# Side-chain changes at the interface of an antibody Fv with a nematode decarboxylase

The starting design is an antibody Fv directed at 2-amino-3-carboxymuconate-6-semialdehyde decarboxylase from Rhabditomorpha, possibly a single domain of the enzyme. Its heavy and light chains, HC and LC, are each numbered sequentially.

Target: MLIAGNGRDGDAHVGDGGRTDRQKIDVHAHVLPRYIPDFAQKFGYAGFVTLDHRADGTTHMMKDGKLFRVVEPNCFDIQARLKDLDSARVDVQCLSTVPVMFSYWAKPEHTEEISRFVNDDLLAQCQHAPDRLIPLATLPMNDIPRAVQVGSYGN

Starting design: VH: EVQLEESGPELVRPGTSVKISCKASGYTVTKYNIGWVKQRPGHGFEWIGDIYPGSGAITNNEKFRGKAILTADTSSSTAYMQLSSLTSEDSAVYFCARTVSGGNGFEYWGQGTSVTVSS VL: DIVLTQAAFSNPVTLGASASISCRSSKSLVNEDGIIEFYWYLQKPGQSPQLLIYQNKPSESGAPDRFSGSGSGTDFTLRISRVEAEDVGVYYCAQATYDPDTFGGGTKLEIK

Predicted starting complex, target first:
């Protein structure tokens, strides 16, 4: 069971599986959901991000109506991510949700809802290539009793 | 059609306050920032601040801290700017404007509200 | 604050000729995340500003195709081919890459 209790990166190596090749493992990388619900509207307060997928092919991460950063397709598009992994000769990548989605500053019940959403999305994304993409679950750390419950969900 | 309609011209005395309205139509008001911009002859444009009606988040130009207070009422699709402690330096045309999709520049502008502070 | 510098007047141009308007930023407008927010506005006499160019491309609300933006970093140019009488006004550059948003002083287009 993988529990993303900290969001910290670490290295892990799977041993050589064959005569000549070493399996390369990227032990911690981040993903975004392709589509993020408008949590600011749903919960009624500021600070949540969304994605604006523009007609020209670029994607803008928006926070309270303002541009926060431009994101590359490999952040939310599994095929683009797998293509980048192939180019870098990375066999396995361990994924967690981009930290801005953790929303630990939000009310505990809203953080829990967001955590369930991002964990479900992460699992769905990794299922497209289960031999290549290993999910790390996200916990709602602003309420420790809730975090324990959500953590058992994400394995 | 996106439209921003500002309240009419104001002639006010120094030391008082004025509140300018900006009624938005033709789009979902909770999904875009509305910014406020000051224009004086010879001084060009100065950005005052933005409000995001969807969350109530405000970004202020520090130069207008304490001078301008931004609010919005989503039920009426109207943004407001209150200017306080008026001086002759506050005499200007004030525009509200809606941002572009996916950026912070201004795509649609109100007609401007002239504020004249006279002794 | 980012200072955007424009000459107050363009070189006078005849109708149908090309004009160029320059804007120089005191700092590169490409931030550490690679974001650039640079804009050109036109204010015709007695009117509100209108957005012409968004990050060197015509706005969707829409500049005629004879307006084009170019440049990057600190130096930007608005080019107007085939100048028309309706192009008379003051052209402002603006940046929103860095807080606070700032505008150039404006360049008045003059026609001979």
């Amino acid at each position: 069971m993988l529990i993303a209790g900290n969001g910290r990166d670490g290295d892990a190596h799977v041993g050589d599986g064959g005569r000549t090749d070493r399996q390369k493992i990227d032990v911690h990388a981040h993903v975004l959901p392709r589509y993020i619900p408008d949590f600011a509207q749903k919960f009624g307060y500021a600070g949540f991000v969304t994605l604006d997928h523009r007609a020209d092919g670029t994607t803008h991460m928006m926070k309270d109506g303002k541009l926060f950063r431009v994101v590359e397709p490999n952040c939310f598009d599994i095929q683009a991510r797998l293509k980048d992994l192939d180019s870098a000769r990375v066999d396995v990548q361990c994924l967690s949700t981009v930290p801005v989605m953790f929303s630990y500053w939000a009310k505990p019940e809203h953080t829990e809802e967001i955590s369930r959403f991002v964990n479900d999305d992460l699992l769905a994304q990794c299922q497209h290539a289960p031999d290549r993409l290993i999910p790390l679950a996200t916990l709602p750390m602003n309420d420790i009793p809730r975090a324990v419950q959500v953590g058992s969900y994400g394995n | 059609e996106v439209q921003l309609e500002e309240s009419g011209p104001e002639l006010v005395r120094p030391g008082t306050s004025v509140k300018i309205s900006c009624k938005a139509s033709g789009y979902t008001v909770t999904k875009y920032n509305i910014g406020w911009v000051k224009q004086r002859p010879g001084h060009g444009f100065e950005w005052i601040g933005d409000i995001y009606p969807g969350s109530g988040a405000i970004t202020n130009n520090e130069k207008f801290r304490g001078k301008a207070i931004l609010t919005a009422d989503t039920s009426s699709s109207t943004a407001y700017m209150q200017l306080s402690s008026l001086t002759s330096e506050d005499s200007a045309v004030y525009f509200c404007a809606r941002t572009v999709s996916g950026g912070n520049g201004f795509e649609y502008w109100g007609q401007g509200t002239s504020v004249t502070v006279s002794s | 604050d980012i200072v955007l510098t424009q000459a107050a007047f363009s070189n006078p141009v005849t109708l149908g000729a090309s004009a160029s308007i320059s804007c120089r930023s005191s700092k590169s407008l490409v931030n550490e995340d690679g974001i650039i927010e640079f804009y050109w506005y036109l204010q015709k006499p007695g009117q509100s500003p209108q957005l012409l160019i968004y990050q060197n491309k015509p706005s969707e609300s829409g500049a005629p195709d004879r307006f084009s933006g170019s440049g990057s970093g600190t130096d930007f140019t608005l080019r107007i081919s085939r100048v028309e009488a309706e192009d008379v006004g003051v052209y402002y550059c603006a940046q929103a890459t860095y807080d606070p948003d700032t505008f150039g002083g404006g360049t008045k287009l003059e026609i001979k």

All structures and effects on binding described here are computed estimates, and none has been measured.

The Fv sits across target strands and the loop formed by Asp64 and Gly65. HC Asn33 hydrogen-bonds to this loop's backbone, while CDR-H2 packs around the loop and neighbouring target Lys66. CDR-H3 reaches target Arg54, His60 and Lys66, and CDR-L1 rests on target Leu67 and Arg69. Each trial alters the best design so far, called the template.

## Trial 1. HC D50W, HC G103S and LC Y54Q

Carrying these changes, the binder is predicted to bind worse than the template. HC Asp50 forms a salt bridge with target Lys66, which a bulky, neutral tryptophan cannot replace. HC Gly103 and the framework residue LC Tyr54 only graze the target. The charge is therefore the likeliest loss, although no change is isolated and the variant's pose is uncertain.

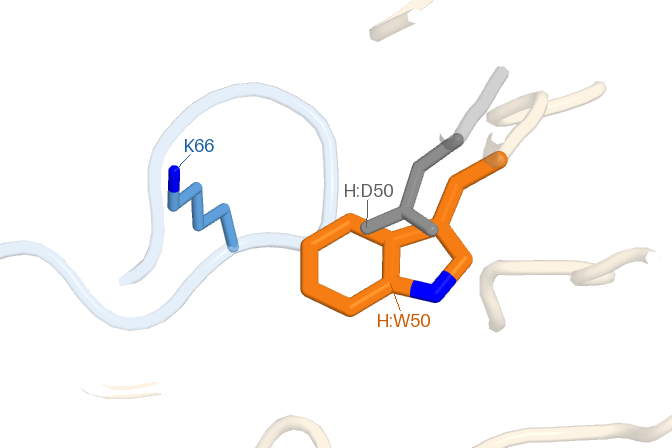
HC D50W near target Lys66, with the old side chain gray, the new one orange and target residues blue. Throughout, dashed lines are the polar contacts of just the one model drawn; a bond that most other predictions lack is treated as absent in the text.

## Trial 2. HC Y52G, HC G54L and HC S101R

For this variant, the predicted interface is weaker. Glycine removes the HC Tyr52 ring that covers target Asp64 and Gly65, while HC Gly54 has no stable contact to lose. HC Ser101 hydrogen-bonds through its backbone to target Arg54, so arginine here could bring like charges together. With no reliable pose, these explanations remain inseparable.

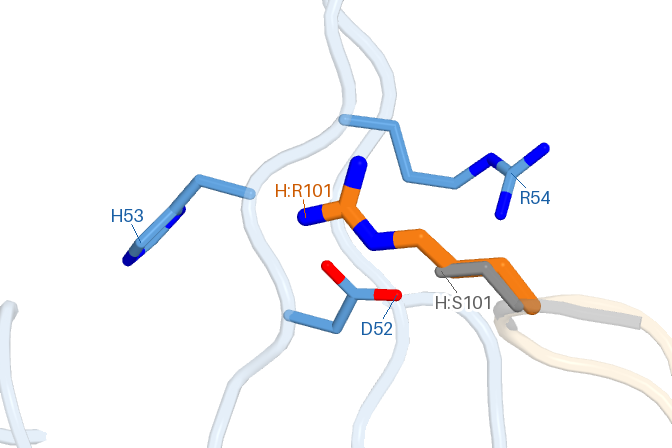
HC S101R, overlaid on the template pose, near target Asp52, His53 and Arg54.

## Trial 3. HC Y52P

It seems that HC Y52P, placed in the template, is unfavorable to predicted binding. Proline lacks the broad face that tyrosine lays against target Asp64 and Gly65, and it may also distort CDR-H2. Its own contacts are unresolved.

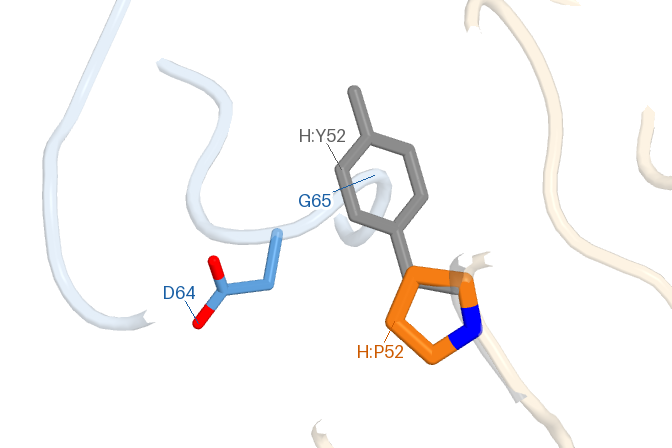
HC Y52P, overlaid on the template pose, near target Asp64 and Gly65.

## Trial 4. HC Y52R

Following HC Y52R, the target is expected to be bound worse than by the template. Arginine could in principle pair with target Asp64, but no dependable arrangement emerges. Tyrosine's fit against the loop appears to matter more than an opposite charge.

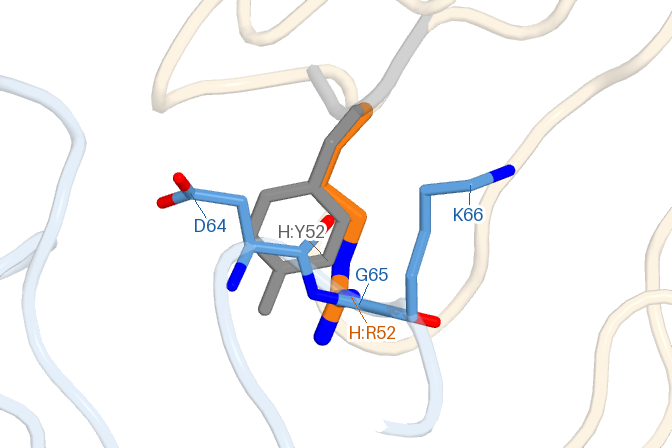
HC Y52R, overlaid on the template pose, near target Asp64, Gly65 and Lys66.

## Trial 5. HC G102N, HC G103Y and HC N104A

These CDR-H3 changes seem to hurt predicted binding. In the template, the HC Gly102 backbone hydrogen-bonds to target His60, HC Gly103 brushes target Met62 and Gly65, and HC Asn104 lies against target Lys66. Replacing both glycines may crowd or stiffen the loop, and alanine offers less packing surface, but the variant cannot be placed firmly enough to tell.

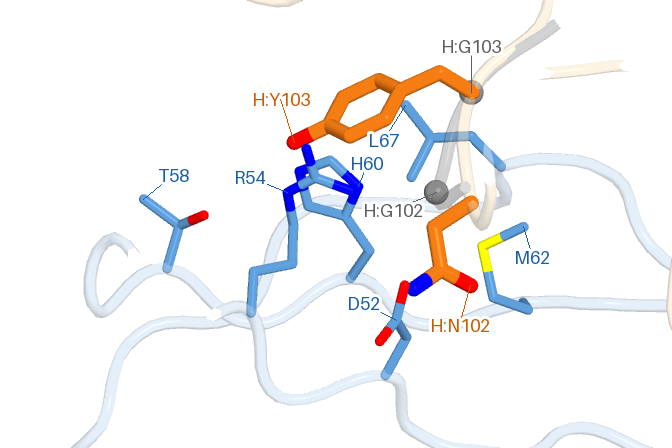
HC G102N and G103Y, overlaid on the template pose, near target Arg54, His60, Met62 and Leu67.

## Trial 6. HC T59I

Carrying HC T59I, the binder has lower predicted affinity than the template. The threonine in CDR-H2 packs against target Lys66. Isoleucine keeps the branching but is larger and has no hydroxyl, which may suit this charged neighbourhood poorly; its position remains in doubt.

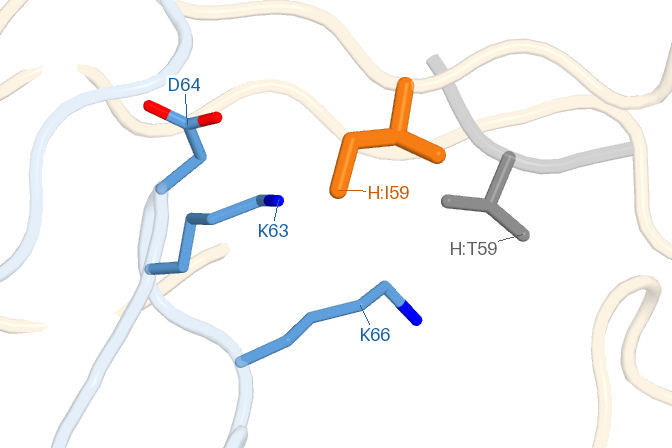
HC T59I near target Lys63, Asp64 and Lys66.

## Trial 7. HC Y52R, HC G102N and LC I35R

For this variant, modelled binding is worse. HC Y52R is already unfavorable alone, and HC G102N alters the residue bonded to target His60. LC Ile35 rests on target Leu67 and Arg69, where arginine would exchange nonpolar packing for possible repulsion. The pose is unsettled, and the share of each change is unknown.

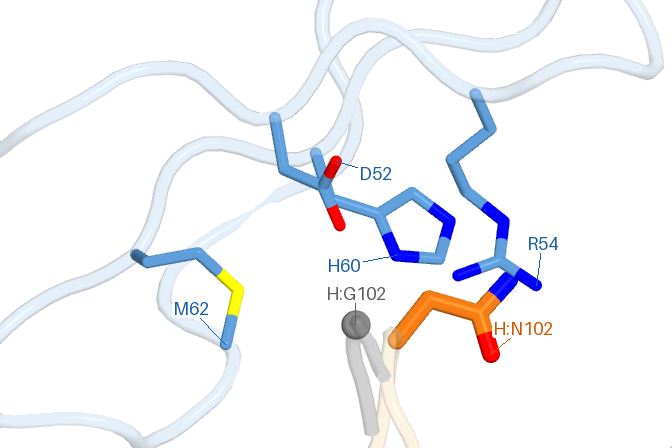
HC G102N, overlaid on the template pose, near target Asp52, Arg54, His60 and Met62.

## Trial 8. HC G102Y, HC N104F and LC Y54R

It seems that this combination is unfavorable to computed binding. Two aromatic rings replace the small CDR-H3 residues that meet target His60 and Lys66, and LC position 54 gains a positive charge near target Arg54. Crowding and repulsion are both plausible, though no trustworthy pose distinguishes them.

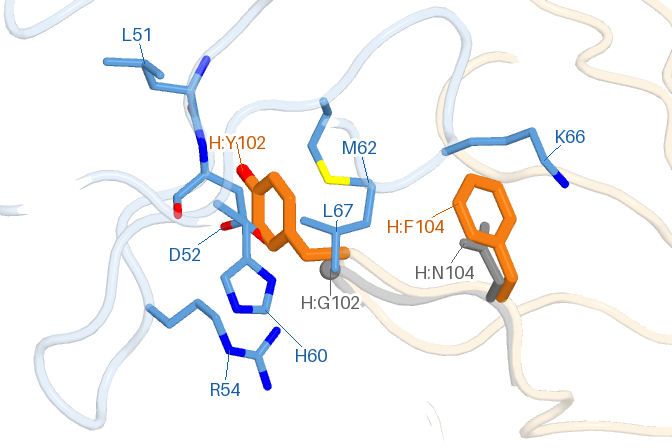
HC G102Y and N104F, overlaid on the template pose, near target Arg54, His60, Lys66 and Leu67.

## Trial 9. HC G54I

Following HC G54I, the target is predicted to be bound less well. The glycine makes no consistent target contact and the variant has no clear placement, so contacts do not explain the result. CDR-H2 may need a backbone conformation that glycine adopts more easily than a bulky residue.

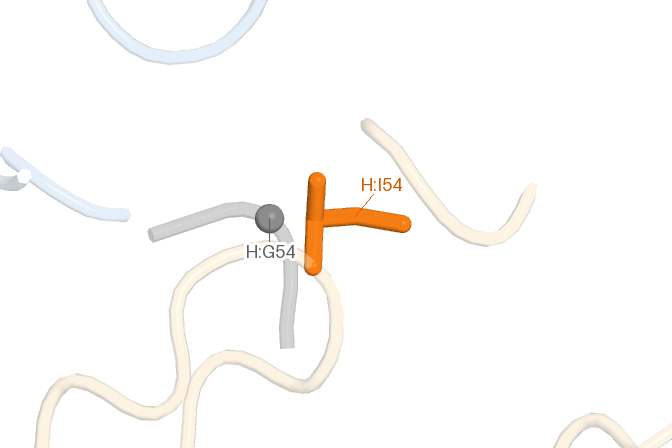
HC G54I, overlaid on the template pose, with no target residue close enough to be drawn.

## Trial 10. HC N104R

The HC N104R change seems to hurt modelled binding. A compact, neutral asparagine lying against target Lys66 becomes a long cation. Excess size or repulsion could account for this, although the new contacts are undetermined.

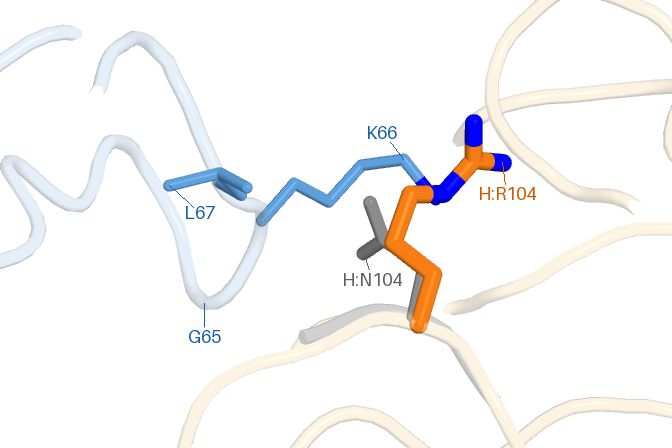
HC N104R, overlaid on the template pose, near target Gly65, Lys66 and Leu67.

## Trial 11. HC G102Y

Carrying HC G102Y alone, the binder is expected to bind worse than the template. Glycine brings the CDR-H3 backbone within hydrogen-bonding distance of target His60. A large ring may obstruct that approach, an inference the ill-defined pose cannot confirm.

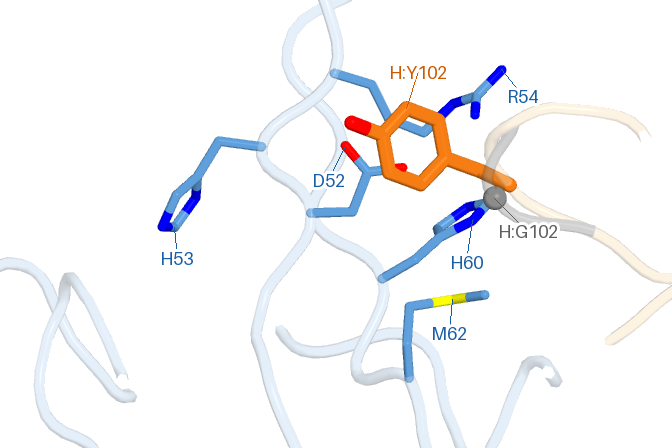
HC G102Y, overlaid on the template pose, near target Arg54, His60 and Met62.

## Trial 12. HC S55H, HC G102D and LC K57H

For this variant, predicted binding is about the same, and the template is retained. HC Ser55 touches target Ala46 and hydrogen-bonds to target Asp64, HC Gly102 bonds to target His60, and LC Lys57 in CDR-L2 skims target Asp56. Aspartate might benefit from nearby target Arg54, but without a secure pose, tolerated changes cannot be told from compensating ones.

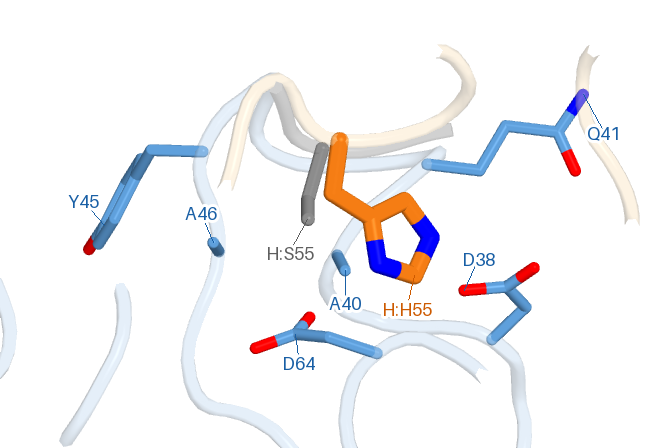
HC S55H near target Ala40, Tyr45, Ala46 and Asp64.

## Trial 13. HC S55T, LC G34N and LC I35V

It seems that these changes are strongly favorable to predicted binding, and the variant becomes the template. HC Thr55 retains serine's contact with target Ala46 and its hydrogen bond to target Asp64. In CDR-L1, the smaller Val35 still rests on target Leu67 and Arg69, and Asn34 lightly touches target Val70 and Glu72, where glycine had no lasting contact.

Unchanged residues also gain contacts. HC Asn104 now packs against target Leu67 and hydrogen-bonds to its backbone, and LC Asp33 meets target Arg69. The Fv may be settling more closely onto this strand, though no single change can be credited.

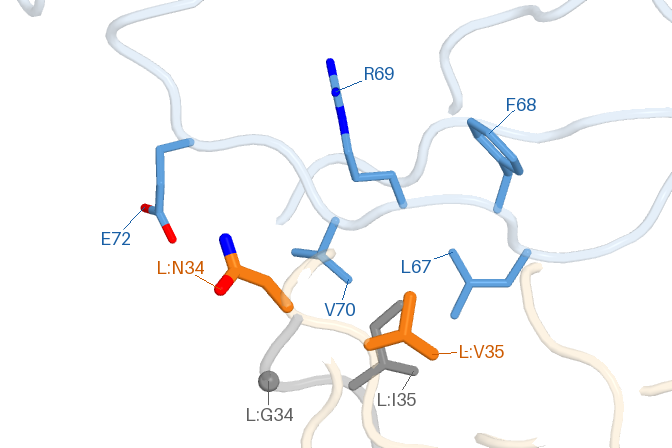
LC I35V and G34N near target Leu67, Arg69, Val70 and Glu72.

## Trial 14. HC Y52K

Following HC Y52K, the target is expected to be bound far worse than by the new template, and the pose becomes uncertain. Like arginine, lysine offers a charge complementary to target Asp64, but its flexible chain presumably cannot cover the Asp64–Gly65 loop as tyrosine does.

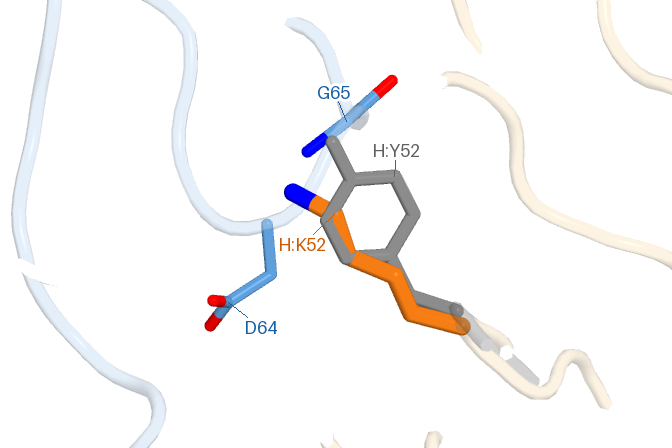
HC Y52K, overlaid on the template pose, near target Asp64 and Gly65.

## Trial 15. HC S101D

The HC S101D change seems to help predicted binding and is carried into the template. Aspartate preserves serine's backbone hydrogen bond to target Arg54 and adds a salt bridge with the same residue. This short-range pairing apparently outweighs the like charge of nearby target Asp52.

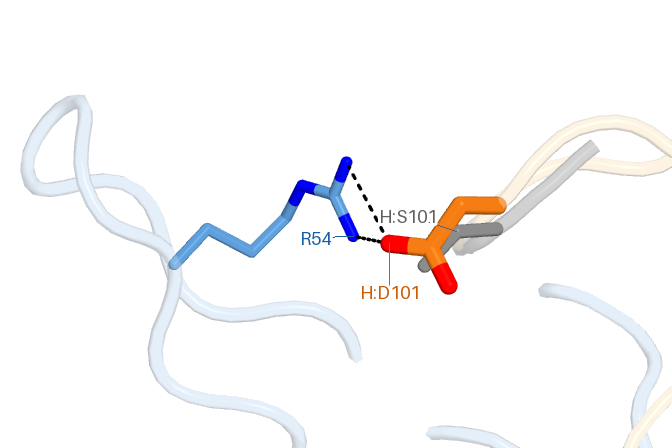
HC S101D near target Arg54.

## Trial 16. HC Y52W

Carrying HC Y52W, the binder is predicted to bind far worse than the template, with no convincing pose. Tryptophan is aromatic but wider than tyrosine and lacks its hydroxyl. Packing on target Asp64 and Gly65 thus seems to depend on tyrosine's particular shape and chemistry.

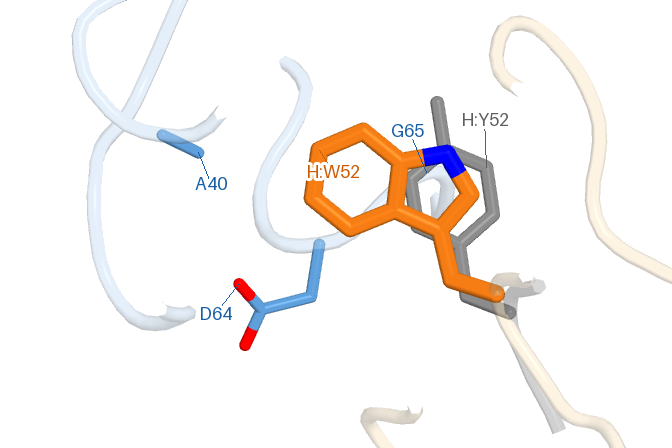
HC Y52W near target Ala40, Asp64 and Gly65.

## Trial 17. HC D101E

For the HC D101E variant, the modelled interface is weaker, so aspartate stays. Glutamate keeps the charge but makes only glancing contact with target Arg54, losing both the salt bridge and the backbone hydrogen bond. One extra methylene evidently spoils the geometry.

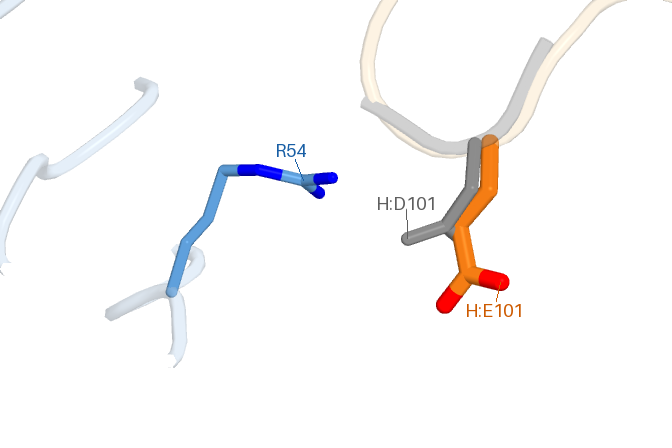
HC D101E near target Arg54.

## The resulting design

The best design is that of trial 15, carrying HC S55T, HC S101D, LC G34N and LC I35V. It is predicted to bind far better than the starting design, with a confidently modelled interface. Its contacts include a backbone-to-backbone hydrogen bond from LC Asp33 to target Val70, and packing of LC Glu37 on target Leu67.

Final design: VH: EVQLEESGPELVRPGTSVKISCKASGYTVTKYNIGWVKQRPGHGFEWIGDIYPGTGAITNNEKFRGKAILTADTSSSTAYMQLSSLTSEDSAVYFCARTVDGGNGFEYWGQGTSVTVSS VL: DIVLTQAAFSNPVTLGASASISCRSSKSLVNEDNVIEFYWYLQKPGQSPQLLIYQNKPSESGAPDRFSGSGSGTDFTLRISRVEAEDVGVYYCAQATYDPDTFGGGTKLEIK

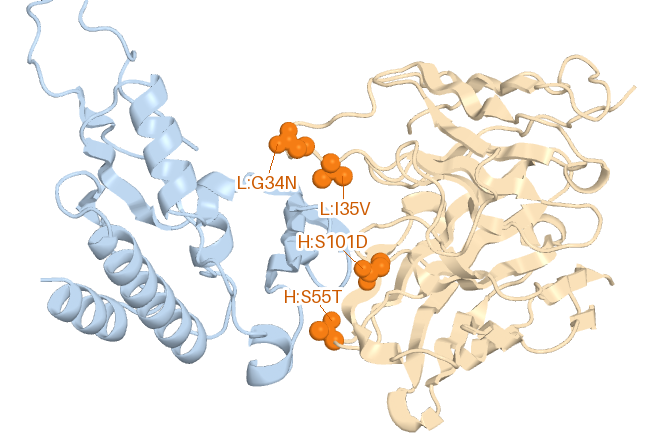
The final complex, with the target pale blue, the binder pale orange and side chains that differ from the start as orange spheres.

## What this target asks of a binder

At the target's Asp64–Gly65 loop, the predictions favor tyrosine at HC 52, supported by HC Asn33 and a small hydroxyl-bearing residue at HC 55. Target Lys66 is met by HC Asp50 and the compact polar residues HC Thr59 and Asn104. Target Arg54 is best served by a short acid at HC 101, with HC Gly102 presenting its backbone to target His60. Along target Leu67 to Val70, the favored CDR-L1 has Asp33, Asn34 and a small nonpolar Val35, although the last two are tested only together with HC S55T.

The predictions argue against replacing HC Tyr52, even with another aromatic or a charge complementary to the target. They also disfavor bulky residues at HC 54 and 102, isoleucine at HC 59, arginine at HC 104 and the longer acid at HC 101. Complementary charge appears useful here only when the side chain also fits.